# Designing a minibinder against an SRPBCC family protein

A phenylalanine sits on a short helix of the target, an SRPBCC family protein from Chloroflexota, with a second phenylalanine right beside it. What should a binder offer such an oily surface? We follow a 76-residue minibinder through a series of variants, comparing each with the parent, the best design so far. All structures and binding effects here are computed rather than measured, and they may be mistaken.

Target sequence: MIKVESSVTIKAPVDTVFAFIDDPDNSPKWQSGVDSLEHDGSMQIGSQYTEVRKFMGREMRTTLEITHYEANKLWGAKTLSGPVPYQVMVTFEAVEGGTKMTTTVEAEPGGFFKLAEGAVRKQLESGLKEDNQTLKNMLEAQ

Starting binder: SKSNDMVEIARLMKEELFFDMRGVLTGKMRDFLEDVFAEILEKAENRRDLLDRYRVLFEFYGVDYERLKRRVLARV

Modelled complex:
């Protein structure tokens, strides 16, 4: 079991930040590991979407289900299929001058990567921090 | 045990050498895979044999073999 948490403060209103995150078409714009996202436009508890990544000529697919949804406050999803089971929870808090967005990921690396949980944790933390900075830069440029 | 460690590492390298996880493909894939291989090999008693045996596999995934080897054998 790996659990990581990363926060970013974005100089934008909570409803703006939440709406950007909630729009599935935006995921590839700020999450560098996502090439495309397949969805039916519905983003509510029970909705499913598939993250598509390409790596060395292969298509890697992770299907998730939304498990938590509170407008402008909480967004959460868990994997239904894919190489690594995980769940993600995102909280949004209005703070002085903007929004504090906190992302928590809990992952269960299986097989080969179970022997290297330290490396997996390090990469997940780094990836979350990089994506948060990208998101902050994008939303603050508006 | 030594033989159990070697068999488990070989099996996992053969069966599940790559997978995708949110954030792991950000353009640091080589560094991530090096960290993964290093963490596994640093636990193995027969790490020199495993390094030699699976060199082609590491290089297939773009890992710098000499850097991995130096890192894993630094305490020897």
């Amino acid at each position: 079991m790996i659990k990581v948490e990363s926060s970013v403060t974005i100089k934008a209103p909570v409803d703006t930040v939440f709406a950007f995150i909630d729009d599935p078409d935006n995921s590839p714009k700020w999450q560098s590991g996502v090439d495309s996202l397949e969805h039916d436009g519905s983003m509510q508890i029970g909705s499913q979407y598939t993250e598509v990544r390409k790596f060395m000529g292969r298509e890697m697919r992770t299907t998730l289900e939304i498990t938590h949804y509170e407008a402008n406050k909480l967004w959460g999803a868990k994997t239904l299929s894919g190489p690594v089971p995980y769940q993600v929870m995102v909280t949004f808090e209005a703070v002085e001058g903007g929004t504090k967005m906190t992302t928590t990921v809990e992952a269960e690396p299986g097989g080969f990567f179970k022997l290297a949980e330290g490396a997996v944790r390090k990469q997940l933390e780094s990836g979350l921090k990089e994506d948060n900075q990208t998101l902050k830069n994008m939303l603050e440029a508006q | 045990s030594k033989s159990n460690d070697m068999v488990e590492i070989a099996r996992l390298m053969k069966e599940e050498l790559f997978f995708d996880m949110r954030g792991v493909l950000t353009g640091k894939m080589r560094d991530f895979l090096e960290d993964v291989f290093a963490e596994i090999l640093e636990k193995a008693e027969n790490r020199r044999d495993l390094l030699d045996r699976y060199r082609v596999l590491f290089e297939f995934y773009g890992v710098d073999y000499e850097r991995l080897k130096r890192r894993v054998l630094a305490r020897v």

That phenylalanine is the target's F112. At the start, the binder's first helix meets it with L12, M13 and E16, and the second with F32, V36, F37 and I40. The second helix also runs along target residues L115 to Q123, while the binder's K28 and D35 pair with the target's E130 and K122. Every replacement below is in the binder.

## 1. D35L+F37M

D35 forms a salt bridge with the target's K122 and rests on A119, while F37 lies against F112. What happens if leucine and methionine take their places?

The pair is predicted to be deleterious, and the parent stays. The variant finds no reliable placement on the target. Leucine cannot pair with a lysine's charge, and methionine lacks an aromatic ring, so either loss could be responsible.

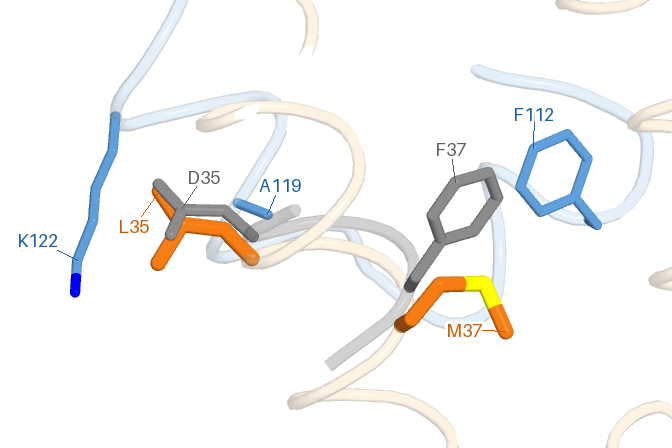
D35L+F37M near target residues F112, A119 and K122, with old side chains in gray, new ones in orange and the target's residues in blue. Only one of the repeated predictions is pictured each time, with dashes for its possible hydrogen bonds; the description keeps to bonds found in a majority of the models.

## 2. D20E

D20, in the first helix, has no consistent contact with the target. Does lengthening it by one carbon matter?

The replacement is predicted to be neutral and is not kept. The charge is preserved, which may explain the similar ranking, although the variant's position on the target is uncertain.

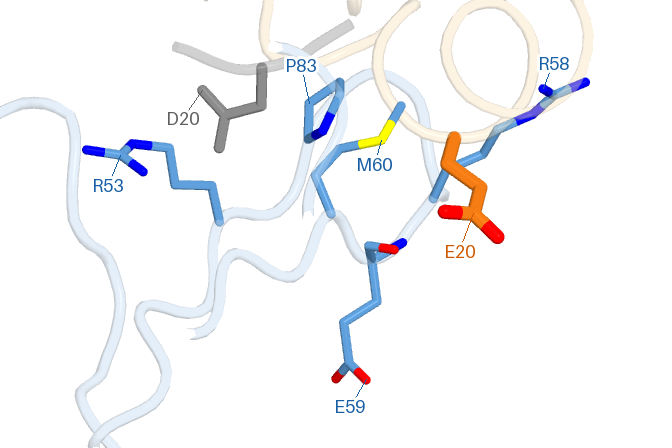
D20E laid onto the parent's pose, with target residues R53, R58, E59, M60 and P83.

## 3. L17I+F60Y

L17, in the first helix, only grazes the target's F112 and F113, and F60, in the third, makes no lasting contact at this stage. What do a branched isomer and an added hydroxyl bring?

The variant ranks about level with the parent, which remains. The binder shifts and its E16 packs on F112, but neither new side chain settles against the target. Both replacements are conservative, which probably limits their effect.

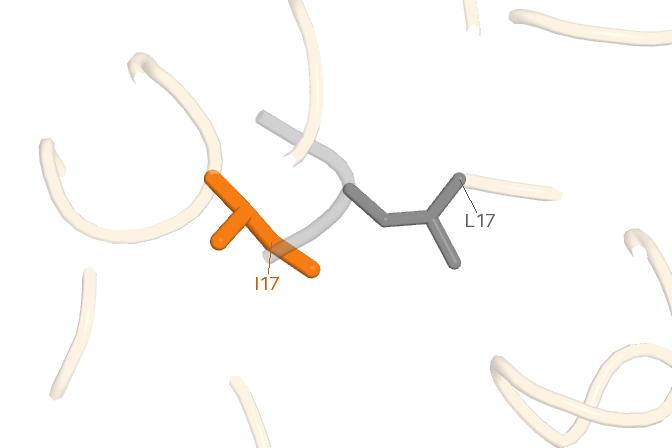
L17I, with the old binder laid onto the new pose and no target residue near enough to draw.

## 4. M21I+G23S

Neither M21 in the first helix nor G23 in the following loop holds on to the target. Would less flexible residues make a difference?

Together they are predicted to be harmless but no help, so the parent is unchanged. The binder moves, yet I21 and S23 gain no steady partner.

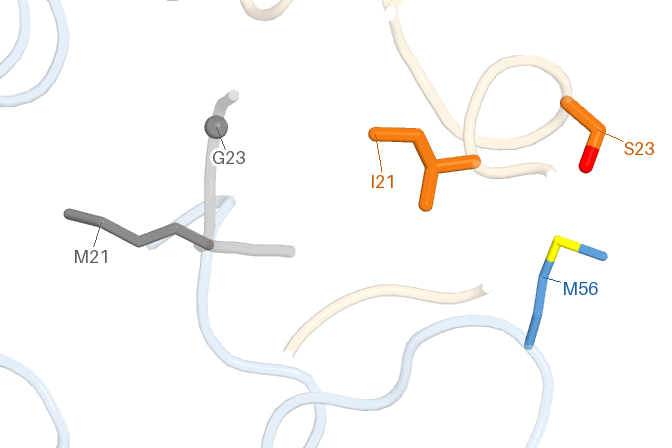
M21I+G23S near the target's M56, with the old binder laid onto the new pose.

## 5. F19E+Y65F

F19 in the first helix and Y65 in the fourth also lack regular contact with the target. What follows when one trades its ring for a charge and the other loses its hydroxyl?

This variant ranks higher and becomes the parent. Neither new residue engages the target, and as the binder shifts, its I40 leaves F112. The contacts do not explain the gain. The pair may suit the binder's own fold better, but their effects cannot be separated.

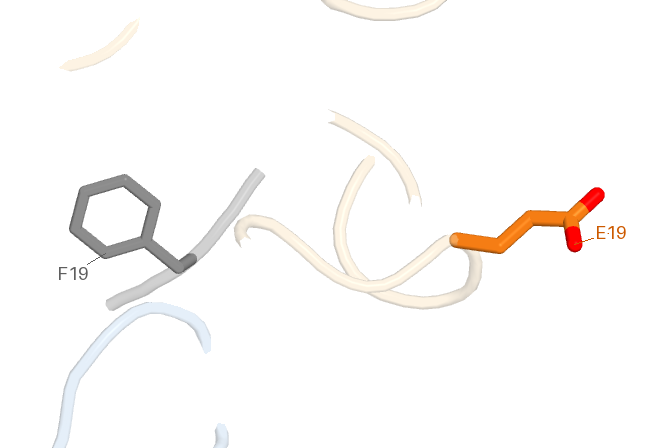
F19E, with the old binder laid onto the new pose and no target residue close enough to show.

## 6. D5V+A10V

D5 and A10 lie early in the first helix, without stable target contacts. How does the design respond to valine at both positions?

The pair is predicted to strengthen binding greatly and is carried forward. The valines have no steady target partners, but the binder repositions. Its I9 and L12 release F112, and I9 also releases L115. Meanwhile, its M29 reaches the target's G57, F32 packs on F112, and R53 meets L115.

Contact thus moves from the first helix toward the second and third. Perhaps the added hydrophobic bulk changes how the helices pack together, though neither valine can be credited alone.

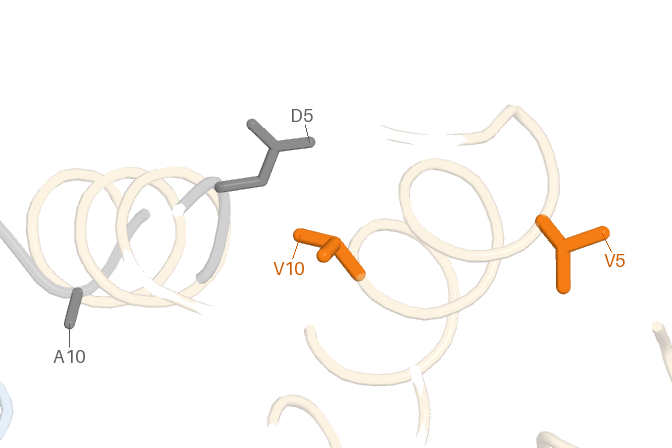
D5V+A10V, with the old binder laid onto the new pose and no target residue within drawing range.

## 7. M29Y+V36L

In the second helix, M29 lies on the target's M56 and G57, and V36 sits against F112 and A116. Is there room for larger side chains?

The combination is computed to be highly unfavorable and is dropped. No dependable binding arrangement emerges. A rigid tyrosine may fit the target's loop poorly, or leucine may crowd the space beside F112 and A116.

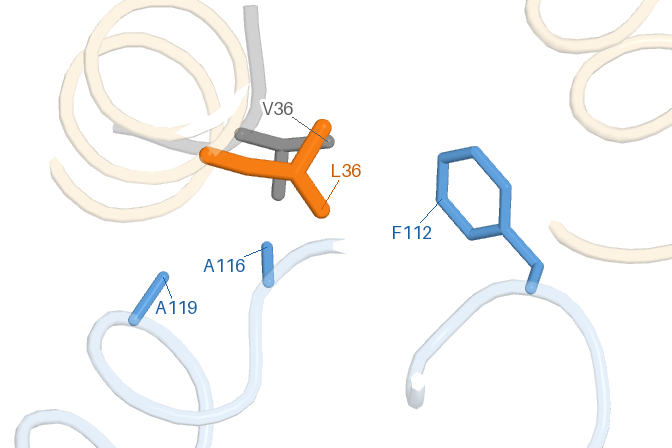
V36L beside target residues F112, A116 and A119.

## 8. F32N

F32 reaches from the second helix to the target's F55, M56, F112, A119, V120 and Q123. Can a small, polar asparagine do that job?

F32N ranks far lower, so the parent keeps its phenylalanine. The model cannot place the variant with any certainty. The ring spans a mostly hydrophobic patch between the target's strand and helices, and asparagine probably leaves it unfilled while bringing an amide that prefers water.

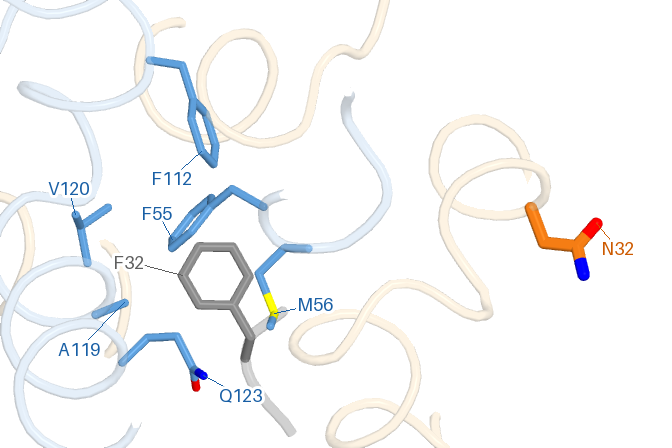
F32N laid onto the parent's pose, among target residues F55, M56, F112, A119, V120 and Q123.

## 9. K28L+D35E

K28 forms a salt bridge with the target's E130, and D35 forms one with K122 while touching A119. What if the first loses its charge and the second grows longer?

The pair is predicted to weaken binding sharply and is discarded. The variant has no well-defined position on the target. Leucine cannot make the bridge to E130, and glutamate may hold its charge at an awkward distance from K122, but we cannot tell which matters more.

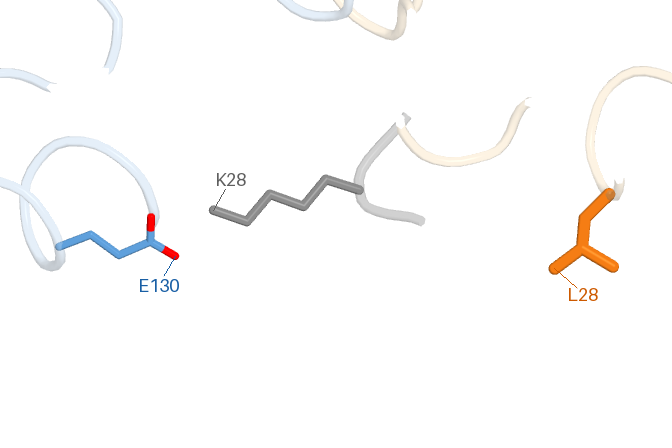
K28L laid onto the parent's pose, with the target's E130.

## 10. L68A

L68, in the fourth helix, has no persistent target contact. What comes of trimming it to alanine?

L68A is predicted to be beneficial and joins the parent. A68 has no steady partner either. Elsewhere, the binder's E39 gains packing on the target's G118, and D35 loses its contact with A119. A small adjustment of the helical bundle is plausible, but these contacts leave the cause unclear.

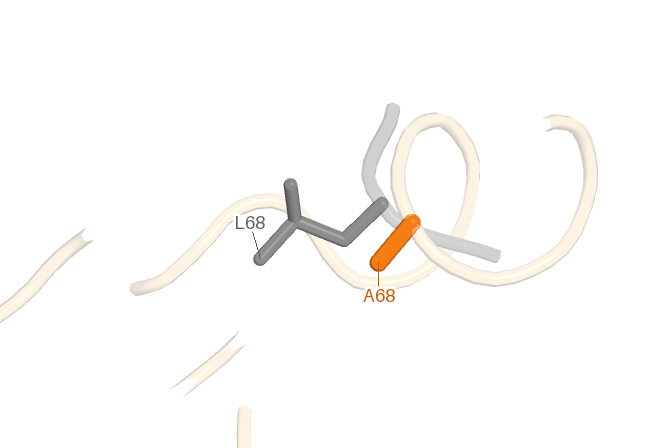
L68A, with no target residue near enough to appear.

## 11. F32N

In the new parent, F32 covers the target's F55, M56, F112, A119 and V120. Does asparagine fare differently in this background?

Again the replacement is predicted to be strongly deleterious, and again the binder lacks a reliable placement. F32 stays. The same result in two parents supports the inference that this patch needs a large nonpolar side chain.

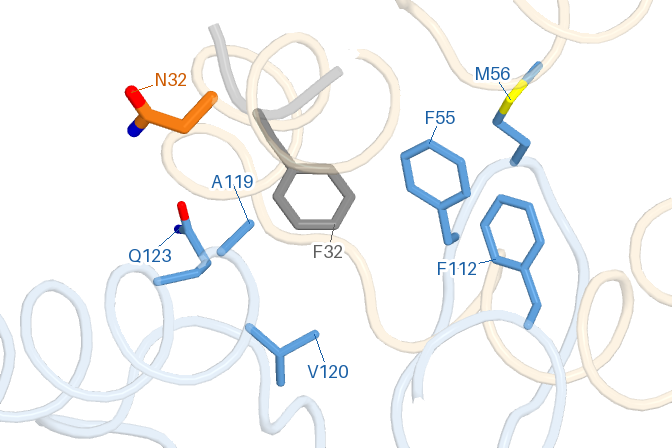
F32N with target residues F55, M56, F112, A119, V120 and Q123.

## 12. M29L+D35Q

M29 touches the target's M56 and G57, and D35 retains its salt bridge to K122. Can leucine and an uncharged glutamine stand in?

The variant ranks lower and is set aside. L29 keeps M56 but misses G57, while Q35 merely brushes A119 and K122. The binder's F32 also loses F55, and E39 loses its packing on G118. Shorter reach at position 29 and the missing charge at 35 could each loosen the fit.

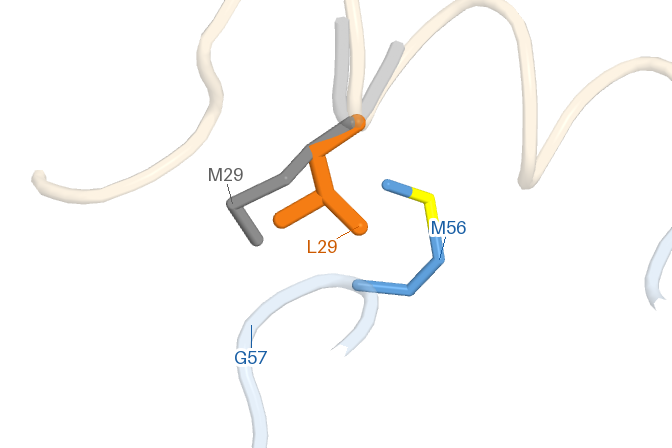
M29L beside the target's M56 and G57.

## 13. R48D

R48, in the third helix, makes no sustained contact with the target. Does reversing its charge matter?

R48D is predicted to be very harmful and is not retained. The variant's placement becomes uncertain, with no lost contact at this position to explain it. Aspartate may upset the binder's own charge balance or destabilize the helix, which it favors less than arginine does.

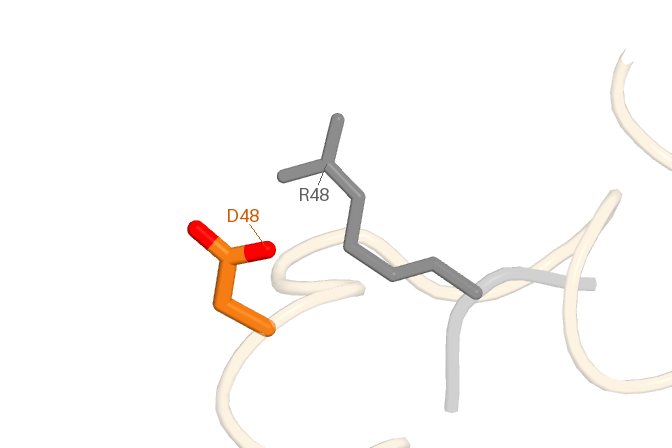
R48D laid onto the parent's pose, with no target residue close enough to draw.

## 14. L57N

L57 extends from the third helix onto the target's F112. How does a polar side chain of similar size compare?

The replacement is computed to be strongly unfavorable, and L57 stays. N57 does pack on G111 and F112, and it hydrogen-bonds to the backbone of F112. However, the binder shifts: its M21 and V24 meet the target's M56, M29 exchanges G57 for F55, and F32 loses both F55 and M56. The new hydrogen bond apparently cannot repay the loss of leucine's hydrophobic packing and the displacement of F32.

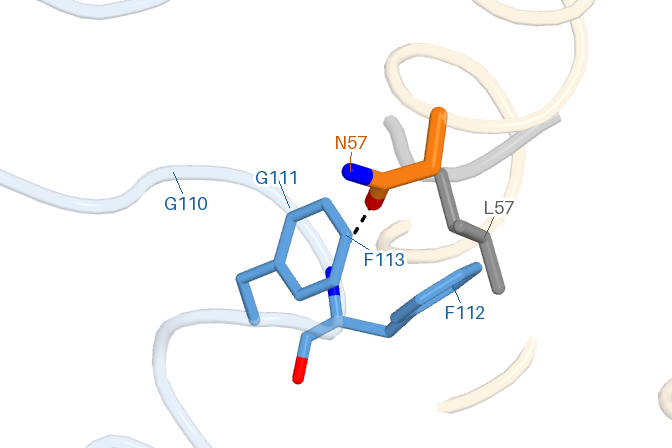
L57N near target residues G110, G111, F112 and F113, with the old binder laid onto the new pose.

## 15. F32Y

F32 is still seated among the target's F55, M56, F112, A119 and V120. What does adding a hydroxyl to its ring do?

F32Y is predicted to weaken binding, so the parent stands. Y32 hydrogen-bonds to the backbone of M56 and G57 and packs on M56 and Q123, but no longer on F55, F112, A119 or V120. The binder's Y61 gains F112, while M29 loses M56. Satisfying the hydroxyl probably draws the ring off the hydrophobic patch. Tyrosine does keep the bulk, which may be why it costs less than asparagine.

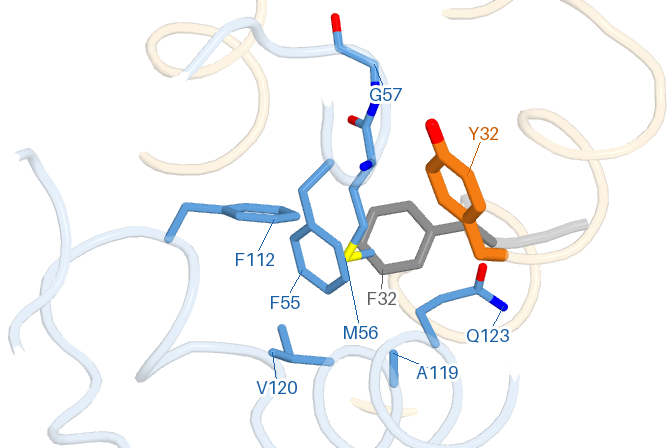
F32Y among target residues F55, M56, G57, F112, A119, V120 and Q123.

## 16. E39S

E39, in the second helix, packs on the target's A116 and G118 and hydrogen-bonds to the backbone of E117, G118 and A119. Will a shorter polar residue serve?

E39S ranks below the parent and is left behind. S39 makes no steady contact, and the binder's V36 loses F112. Backbone NH groups at the start of a helix are good partners for a carboxylate, so glutamate likely caps this stretch of the target, which serine seems too short to reach.

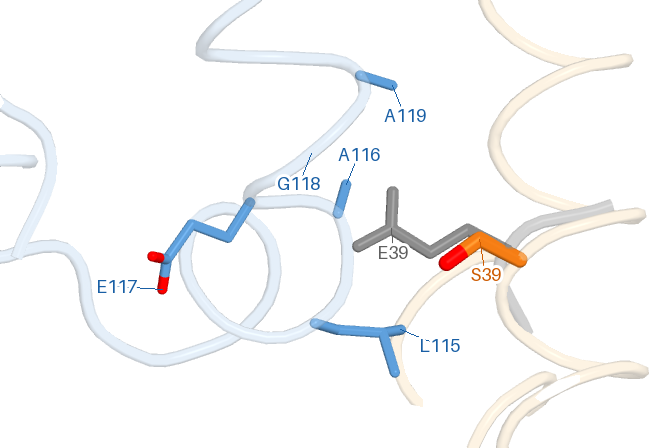
E39S beside target residues L115, A116, E117, G118 and A119.

## 17. V36I

V36 lies against the target's F112 and A116. What difference does a single extra carbon make?

V36I is predicted to be severely deleterious, and valine remains. I36 keeps both partners, but the binder's E39 loses its packing on A116 and its hydrogen bond to the E117 backbone, and I40 loses L115. The extra bulk may prop the helices apart. Crowding would also fit the earlier result with V36L, though that replacement came with M29Y.

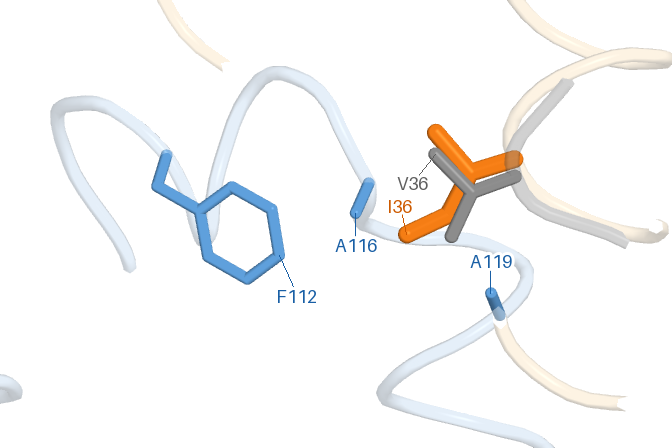
V36I with target residues F112, A116 and A119.

## 18. K43I

K43, late in the second helix, only skims the target's L115. Would a hydrophobic residue suit that neighbor?

K43I ranks far lower and is not adopted. No convincing placement on the target is found. So light a contact hardly explains the result; a branched, oily residue may instead disturb the end of the binder's helix.

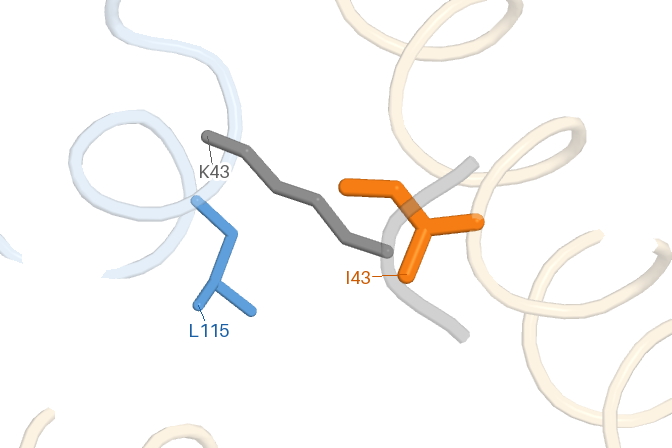
K43I near the target's L115.

## What this target wants

The best design is the variant from trial 10, which carries D5V+A10V+F19E+Y65F+L68A and ranks far above the start.

Final binder: SKSNVMVEIVRLMKEELFEDMRGVLTGKMRDFLEDVFAEILEKAENRRDLLDRYRVLFEFYGVDFERAKRRVLARV

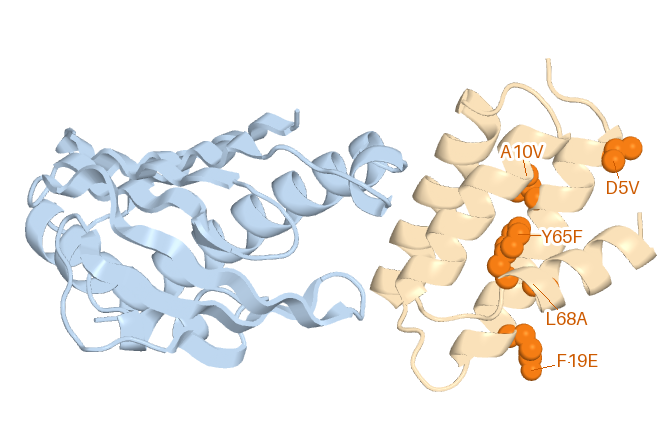
The whole final complex, with the target in pale blue, the binder in pale orange and side chains that differ from the start as orange spheres.

Its interface is confidently predicted, yet none of the retained replacements touches the target steadily. They appear to act indirectly, perhaps by changing how the binder presents its second and third helices.

The predictions favor a hydrophobic center around the target's F112. The binder supplies a phenylalanine at 32 that also reaches F55, M56, A119 and V120, a compact valine at 36, and a leucine at 57. Its V56 and F60 add further cover for F112, while I40, R53 and V56 meet L115. Beside this center, the binder's M29 lies on the target's M56 and G57, F60 and Y61 pack on R58, and Y61 hydrogen-bonds to the M56 backbone.

At the rim, the predictions favor a glutamate at 39, long enough to reach the target's backbone from E117 to A119. They also support keeping K28 opposite E130, D35 opposite K122, and methionine at 29, although these positions were only changed in pairs.

They disfavor polar groups at 32 or 57, even when these add hydrogen bonds, as well as extra bulk at 36 and a short side chain at 39. They also argue against isoleucine at 43 and aspartate at 48, where the original residues have little or no contact with the target.